The target is a PqqD family protein from an uncultured Eubacterium species.

Target sequence: MKQTDGYLLRKVAEDYVLVPYGKRTEEVSQLITLSETAAFIYQCAGVADSLDDLVQMVCREYAADAAVVREDVCNVLTVLKTQGVLS

Starting nanobody, numbered sequentially rather than by an antibody scheme: QVQLQESGGGLVQPGGSLRLSCAASGSVSSINLMGWYRQVPGKERELVATIFRDDDSRFADSARGRFTISRGNAKNTVYLQMNNLKPEDTAVYYCWSLSKVGAFTITWGQGTQVTVSS

Modelled complex:
Amino acid sequence: MKQTDGYLLRKVAEDYVLVPYGKRTEEVSQLITLSETAAFIYQCAGVADSLDDLVQMVCREYAADAAVVREDVCNVLTVLKTQGVLS
Amino acid sequence: QVQLQESGGGLVQPGGSLRLSCAASGSVSSINLMGWYRQVPGKERELVATIFRDDDSRFADSARGRFTISRGNAKNTVYLQMNNLKPEDTAVYYCWSLSKVGAFTITWGQGTQVTVSS
């Protein structure tokens, strides 16, 4: 998995926001707001080499069951890829 | 801010061992994850090892069974014990961390060279 160039993750008050910059602003007209968990998944996706790595990172951070986490992670990744912030 | 300092790299013969250290400073209480990458020039980087807040660990297939990862007593130093080293393990090894300072932030060390050669 790979984070798309041209975004910066920022915390604004209690929200997490992907802010487009440079040429990305020609393609993106809105800020993308992420929950804390989705922001964590986004950053971990930049480090993980596999879905299993990512699932374990989330499981350990949130003390959650791997089977439940895997489904949630897959759903979040699908949304992030559809929005074009991951590939 | 979190700062990371690696040490322990060097030249070793095949079959030998090295212990890498990564000392974290600054906002260390905010660190969620730590681990090690390695990079061979001209190749994609590889996530070698991860250590979680509960001290459980995960390894790349290439490292499993030969490497271990642990924390020091203060939990802000991480060690990578590398045994039965092979020429294929030659790379720059980078410590990394993920912390909650601001947005979730990935921090990288400057790297330490490991060379396995006869």
């Amino acid at each position: 998995m790979k984070q798309t160039d041209g975004y910066l993750l920022r915390k604004v008050a209690e929200d997490y926001v992907l802010v487009p910059y440079g040429k990305r602003t020609e393609e993106v007209s809105q800020l993308i707001t992420l929950s804390e968990t989705a922001a964590f998944i986004y950053q971990c996706a930049g480090v993980a080499d596999s879905l299993d790595d990512l699932v374990q990172m989330v499981c350990r951070e949130y003390a959650a069951d791997a089977a439940v986490v895997r489904e949630d992670v897959c759903n979040v990744l699908t949304v992030l890829k559809t929005q074009g912030v991951l590939s | 801010q979190v700062q990371l300092q690696e040490s322990g790299g060097g030249l070793v013969q095949p079959g030998g061992s090295l212990r890498l250290s990564c000392a974290a400073s600054g906002s260390v209480s905010s660190i969620n994850l730590m681990g090690w990458y390695r990079q061979v020039p001209g190749k994609e980087r590889e996530l070698v090892a991860t250590i979680f807040r509960d001290d459980d660990s995960r390894f790349a297939d290439s490292a499993r069974g030969r490497f271990t990862i642990s924390r020091g007593n203060a939990k802000n130093t991480v060690y990578l014990q590398m045994n039965n080293l092979k020429p294929e393990d030659t790379a720059v090894y980078y410590c990394w961390s993920l912390s909650k300072v601001g947005a979730f932030t990935i921090t990288w060390g400057q790297g330490t060279q490991v060379t396995v050669s006869s």

All structures and mutation effects described here are inferred by computation, not measured.

Mutant 1, F52->Y/R58->W/W96->M/L98->M, is predicted to be very damaging. In the starting nanobody, F52 lies against target Q56, M57 and R60, and R58 against target Q56. In CDR3, W96 covers target V47, and L98 meets target F40, Q43 and C44. The mutant cannot be placed reliably on the target, so its contacts are unknown. The starting design remains the template, the best design so far, on which new mutations are made.

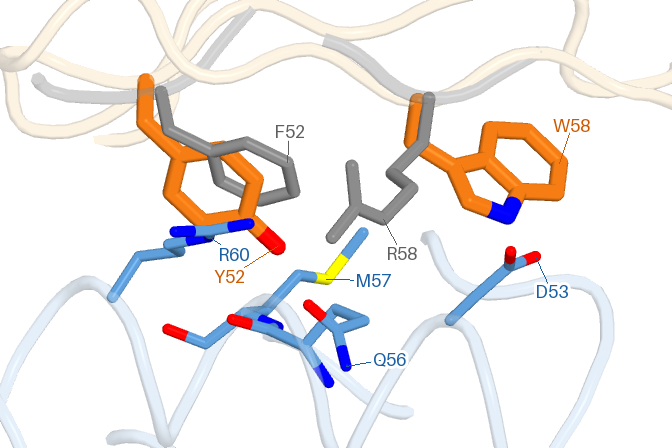
F52->Y and R58->W overlaid on the template's pose near target D53, Q56, M57 and R60, with old side chains gray, new ones orange and target residues blue. Throughout, dashed lines are the polar contacts of just the one model drawn; the text goes by what most predictions agree on, which may be fewer bonds.

Mutant 2, N32->R/F52->Y/R53->S/R58->H, is predicted to be advantageous. In CDR1, R32 turns a hydrogen bond with target E61 into a salt bridge. In CDR2, Y52 keeps the ring's packing and adds a hydrogen bond to target D53. H58 trades target Q56 for packing against target D49 and D53, hydrogen bonding to the former.

There are costs: binder positions 53 and 100 lose their salt bridges to target E61, and binder L47 loses its backbone hydrogen bond to target D49. Better pairing with the acidic surface may outweigh these losses, though no single mutation can be credited. This mutant becomes the template.

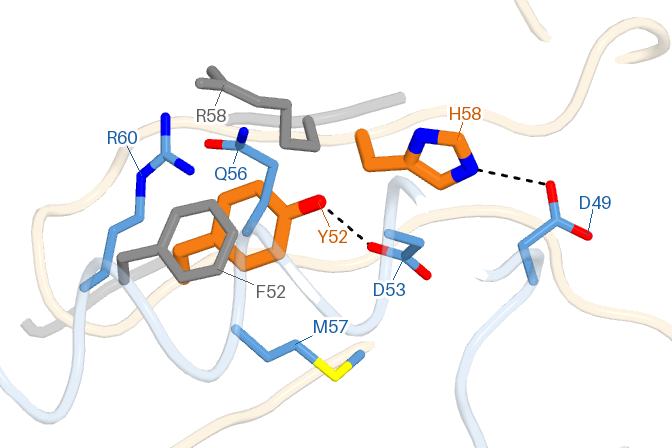
F52->Y and R58->H beside target D49, D53, Q56, M57 and R60.

For mutant 3, R32->I/Y52->F/D56->G/H58->Y, predicted binding is much weaker. It removes the charges that pair binder R32 with target E61 and binder D56 with target R60, along with the Y52 hydroxyl. Lost polar contacts are a plausible cause, but there is no dependable structure to confirm this.

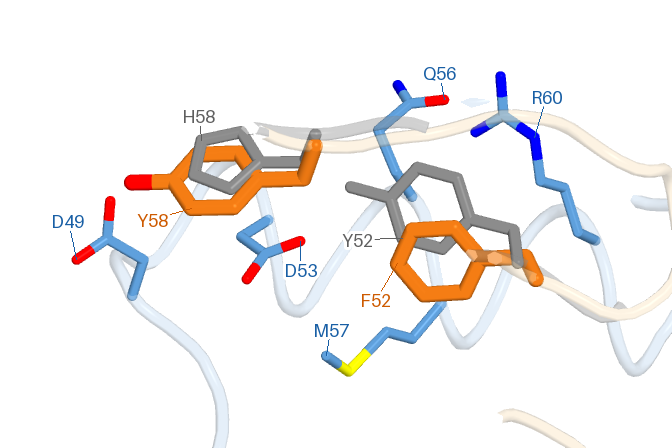
Y52->F and H58->Y on the template's pose, near target D49, D53 and M57.

Mutant 4, Y52->V/D56->Y/H58->R/G102->D, is predicted to be severely damaging, and its position on the target is uncertain. Valine is probably too short to replace the ring spanning target Q56, M57 and R60, and tyrosine cannot supply binder D56's salt bridge to target R60.

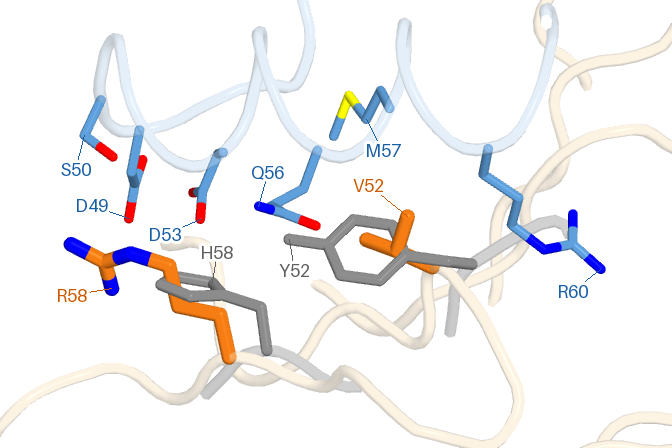
Y52->V and H58->R with target D49, D53, Q56, M57 and R60.

With mutant 5, S53->G/D54->N/G102->T/I106->T, predicted binding falls sharply. In the template, D54 pairs with target R60 and I106 rests on target V47. Asparagine removes the charge, and threonine offers less hydrophobic surface. Either could matter, but no trustworthy complex emerges.

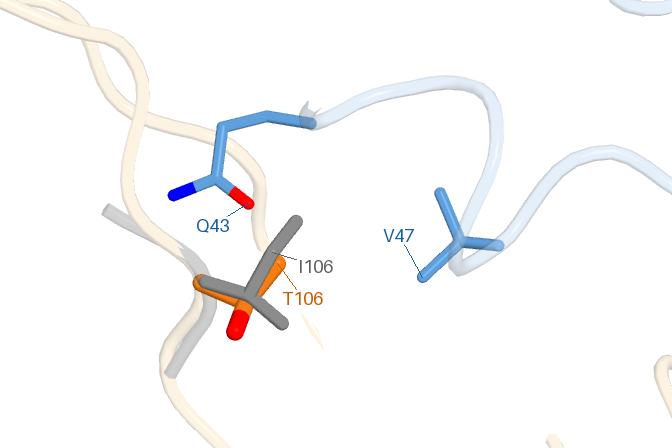
I106->T on the template's pose, beside target Q43 and V47.

Mutant 6, Y52->Q/D54->Q/A103->V/I106->L, is predicted to bind far more weakly. The glutamines give up an aromatic ring and a negative charge next to target R60. Valine may also crowd the spot where binder A103 meets target L9, R10 and Y16, although the new contacts are unresolved.

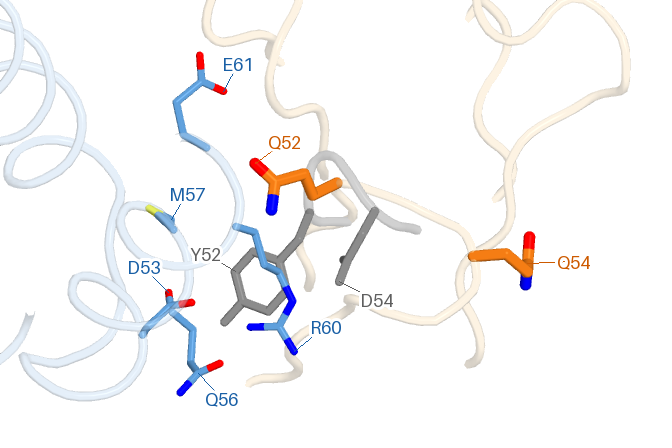
Y52->Q and D54->Q on the template's pose, near target D53, M57 and R60.

Mutant 7 carries L33->K/G102->Y/A103->Q/F104->Q and is predicted to be highly damaging. Binder L33 touches target M57, while binder F104 nestles among target Y16, E36, A39, F40 and Q43. Charged or polar replacements probably suit these packing roles poorly, and no clear binding mode is found.

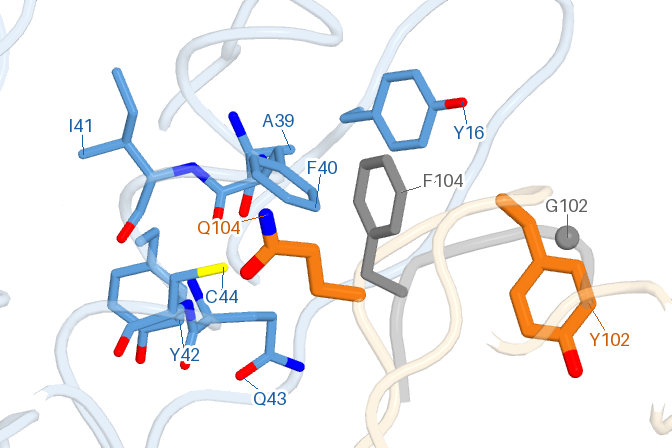
F104->Q and G102->Y on the template's pose, near target Y16, A39, F40 and Q43.

In mutant 8, L33->I/D54->L/K100->G/F104->E, predicted binding is much weaker. The template's salt bridges from D54 to target R60 and from K100 to target E36 can no longer form. Glutamate at binder position 104 might also repel target E36, an inference that rests on the template's geometry alone.

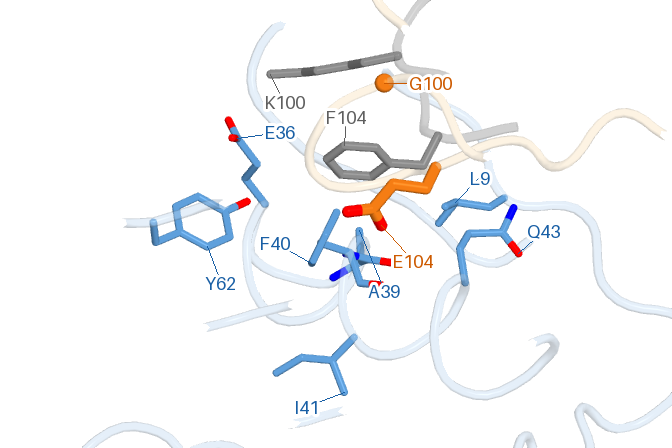
F104->E and K100->G on the template's pose, near target E36, A39, F40 and Q43.

Mutant 9, T50->D/D56->M, is predicted to do substantial damage. Binder T50 only grazes target D53 and M57, so aspartate there could bring like charges together. Methionine meanwhile forfeits the salt bridge to target R60. The two effects cannot be separated, and the mutant yields no reliable structure.

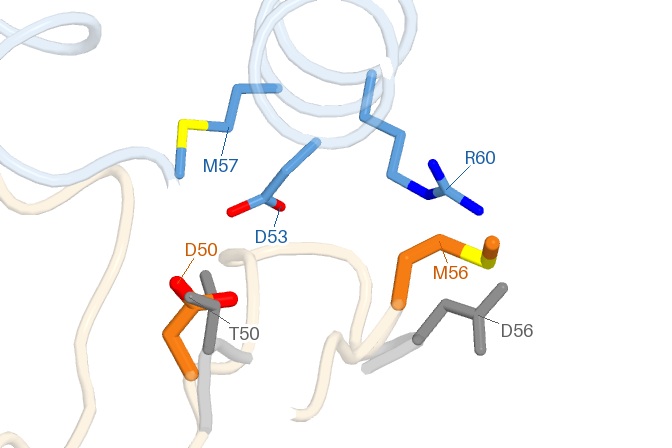
T50->D and D56->M on the template's pose, with target D53, M57 and R60.

Mutant 10, R32->M/L33->I/Y52->W/G102->A, has far weaker predicted binding and no settled orientation. Methionine cannot pair with the charge of target E61. Tryptophan keeps binder position 52 aromatic, but it is bulkier and may not reproduce tyrosine's hydrogen bond to target D53.

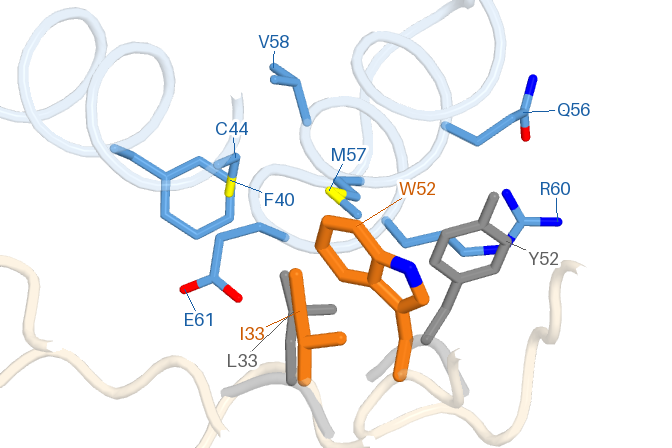
Y52->W and L33->I on the template's pose, near target F40, Q56, M57 and R60.

Mutant 11, L33->I/Y52->F/S53->R/H58->R, is predicted to be very damaging. It returns CDR2 to its starting sequence, removing the template's hydrogen-bonding groups for target D49 and D53. Restoring binder R53, once paired with target E61, apparently does not compensate, though the resulting contacts are unknown.

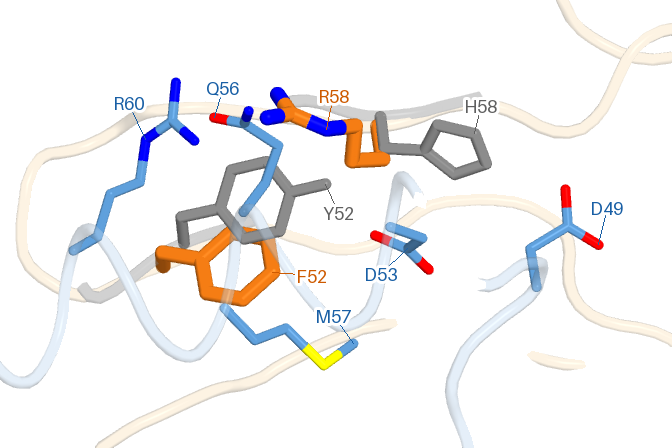
Y52->F and H58->R on the template's pose, near target D49, D53 and Q56.

For mutant 12, R32->K/T50->M/G102->D/I106->F, the prediction is a large loss of binding. Lysine preserves the charge facing target E61, while methionine adds bulk near target D53 and M57, and phenylalanine does so at target V47. Crowding is possible, but the complex is too uncertain to explain the result.

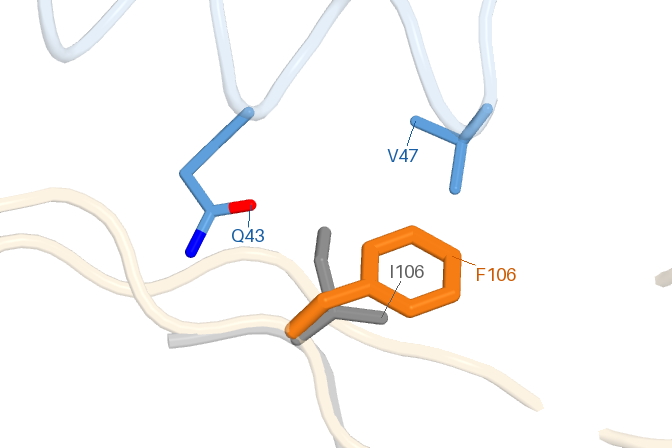
I106->F on the template's pose, next to target Q43 and V47.

Mutant 13, Y52->F/A103->G, is predicted to be strongly damaging. It deletes only a hydroxyl directed at target D53 and a methyl group beside target L9, R10 and Y16, yet it no longer finds a convincing placement. The lost contacts, or glycine's added flexibility in CDR3, could be responsible.

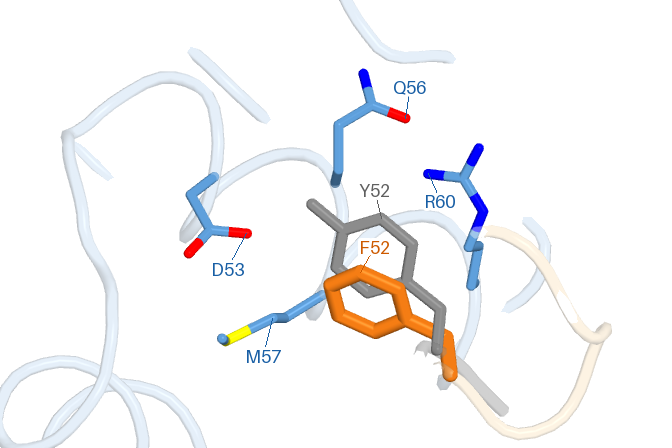
Y52->F on the template's pose, with target D53, Q56, M57 and R60.

With mutant 14, R32->H/F104->Y, predicted binding is far weaker. Histidine is shorter than arginine and mostly neutral, making it a poorer partner for target E61. Tyrosine may push a hydroxyl into the packing around target A39 and F40. Neither idea can be checked without a credible structure.

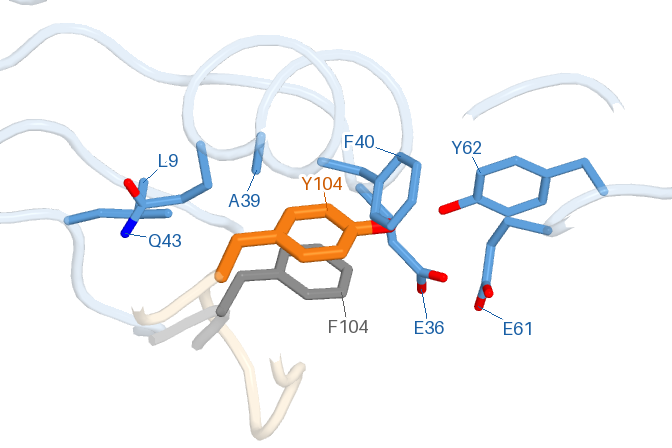
F104->Y on the template's pose, among target E36, A39, F40 and Q43.

Mutant 15, Y52->E/D54->E/H58->R/F104->D, is predicted to be severely damaging. Acids replace the binder rings that lie near target D53 and E36. Lost packing and charge repulsion are both likely, although the mutant's own interface is undefined.

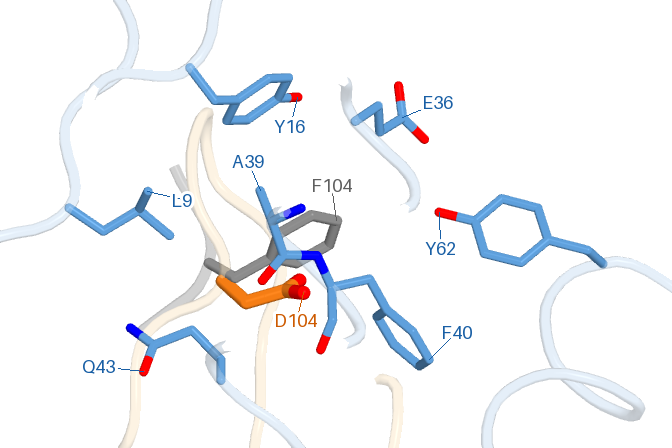
F104->D on the template's pose, near target Y16, E36, A39 and F40.

Mutant 16, Y52->N/H58->R/W96->F/F104->K, shows much weaker predicted binding and cannot be positioned with confidence. It shrinks the side chains covering target M57 and V47. Lysine at binder position 104 could in principle pair with target E36, but it lacks phenylalanine's flat, nonpolar face.

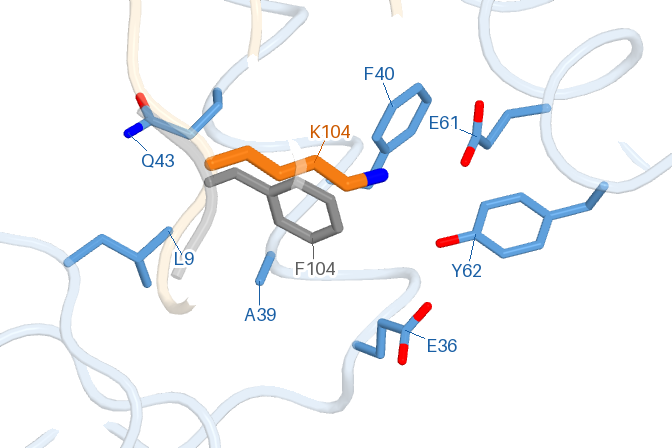
F104->K on the template's pose, beside target E36, A39, F40 and Q43.

Mutant 17, L33->I/G102->D, is predicted to be advantageous. Binder I33 keeps leucine's contact with target M57 and also reaches target F40, perhaps because its branching fits this hydrophobic patch better. Binder D102, like the glycine before it, only brushes target K11 and Y16, so the contacts do not explain any contribution it makes. Elsewhere, binder S53 gains a hydrogen bond to target E61 and binder I106 gains packing against target Q43, while binder F104 loses touch with target Y16.

Both mutations are carried forward. Each appeared earlier in mutants with much weaker predicted binding, which shows why a poor combination does not condemn all of its members.

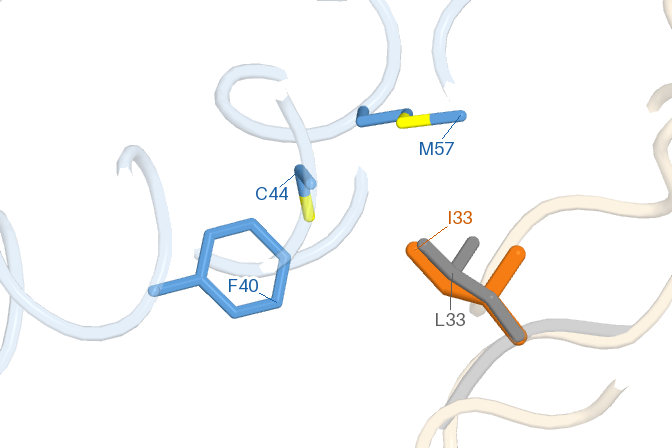
L33->I with target F40, C44 and M57.

Mutant 17 is the best design overall. It differs from the start by N32->R/L33->I/F52->Y/R53->S/R58->H/G102->D, its interface is confidently modelled, and its predicted binding is far stronger than that of the starting nanobody.

Final sequence: QVQLQESGGGLVQPGGSLRLSCAASGSVSSIRIMGWYRQVPGKERELVATIYSDDDSHFADSARGRFTISRGNAKNTVYLQMNNLKPEDTAVYYCWSLSKVDAFTITWGQGTQVTVSS

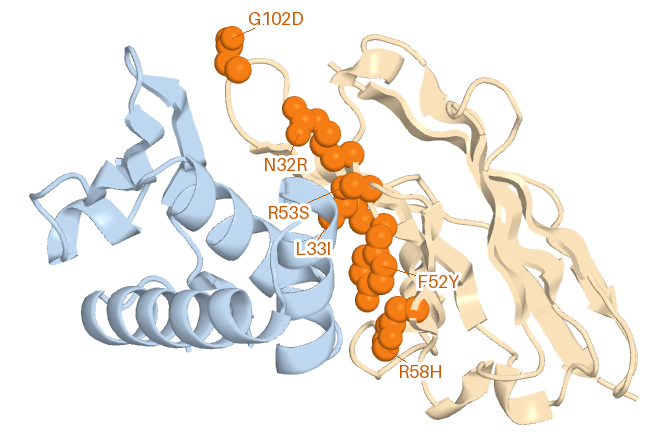
The final complex, with the target pale blue, the binder pale orange and the side chains that differ from the start as orange spheres.

Against this target, the predictions favor complementary polar groups in CDR1 and CDR2. Arginine at binder position 32 pairs with target E61, and aspartates at binder positions 54 and 56 pair with target R60. Tyrosine at binder position 52 covers target Q56, M57 and R60 while hydrogen bonding to target D53, and histidine at binder position 58 engages target D49.

They also favor closely fitted nonpolar side chains: binder I33 against target F40 and M57, binder L98 and F104 around target F40, and binder W96 and I106 over target V47, supported by framework Y37 and W108. A small alanine at binder position 103 fits beside target L9, R10 and Y16, and binder K100 supplies a positive charge for target E36.

The combinations to avoid, according to the predictions, are those that strip away these charge pairs, replace binder Y52 or F104 even with similar rings, or put acids beside target D53 or E36. Because every mutant changes several positions, these preferences are firmer for the combinations than for any single residue.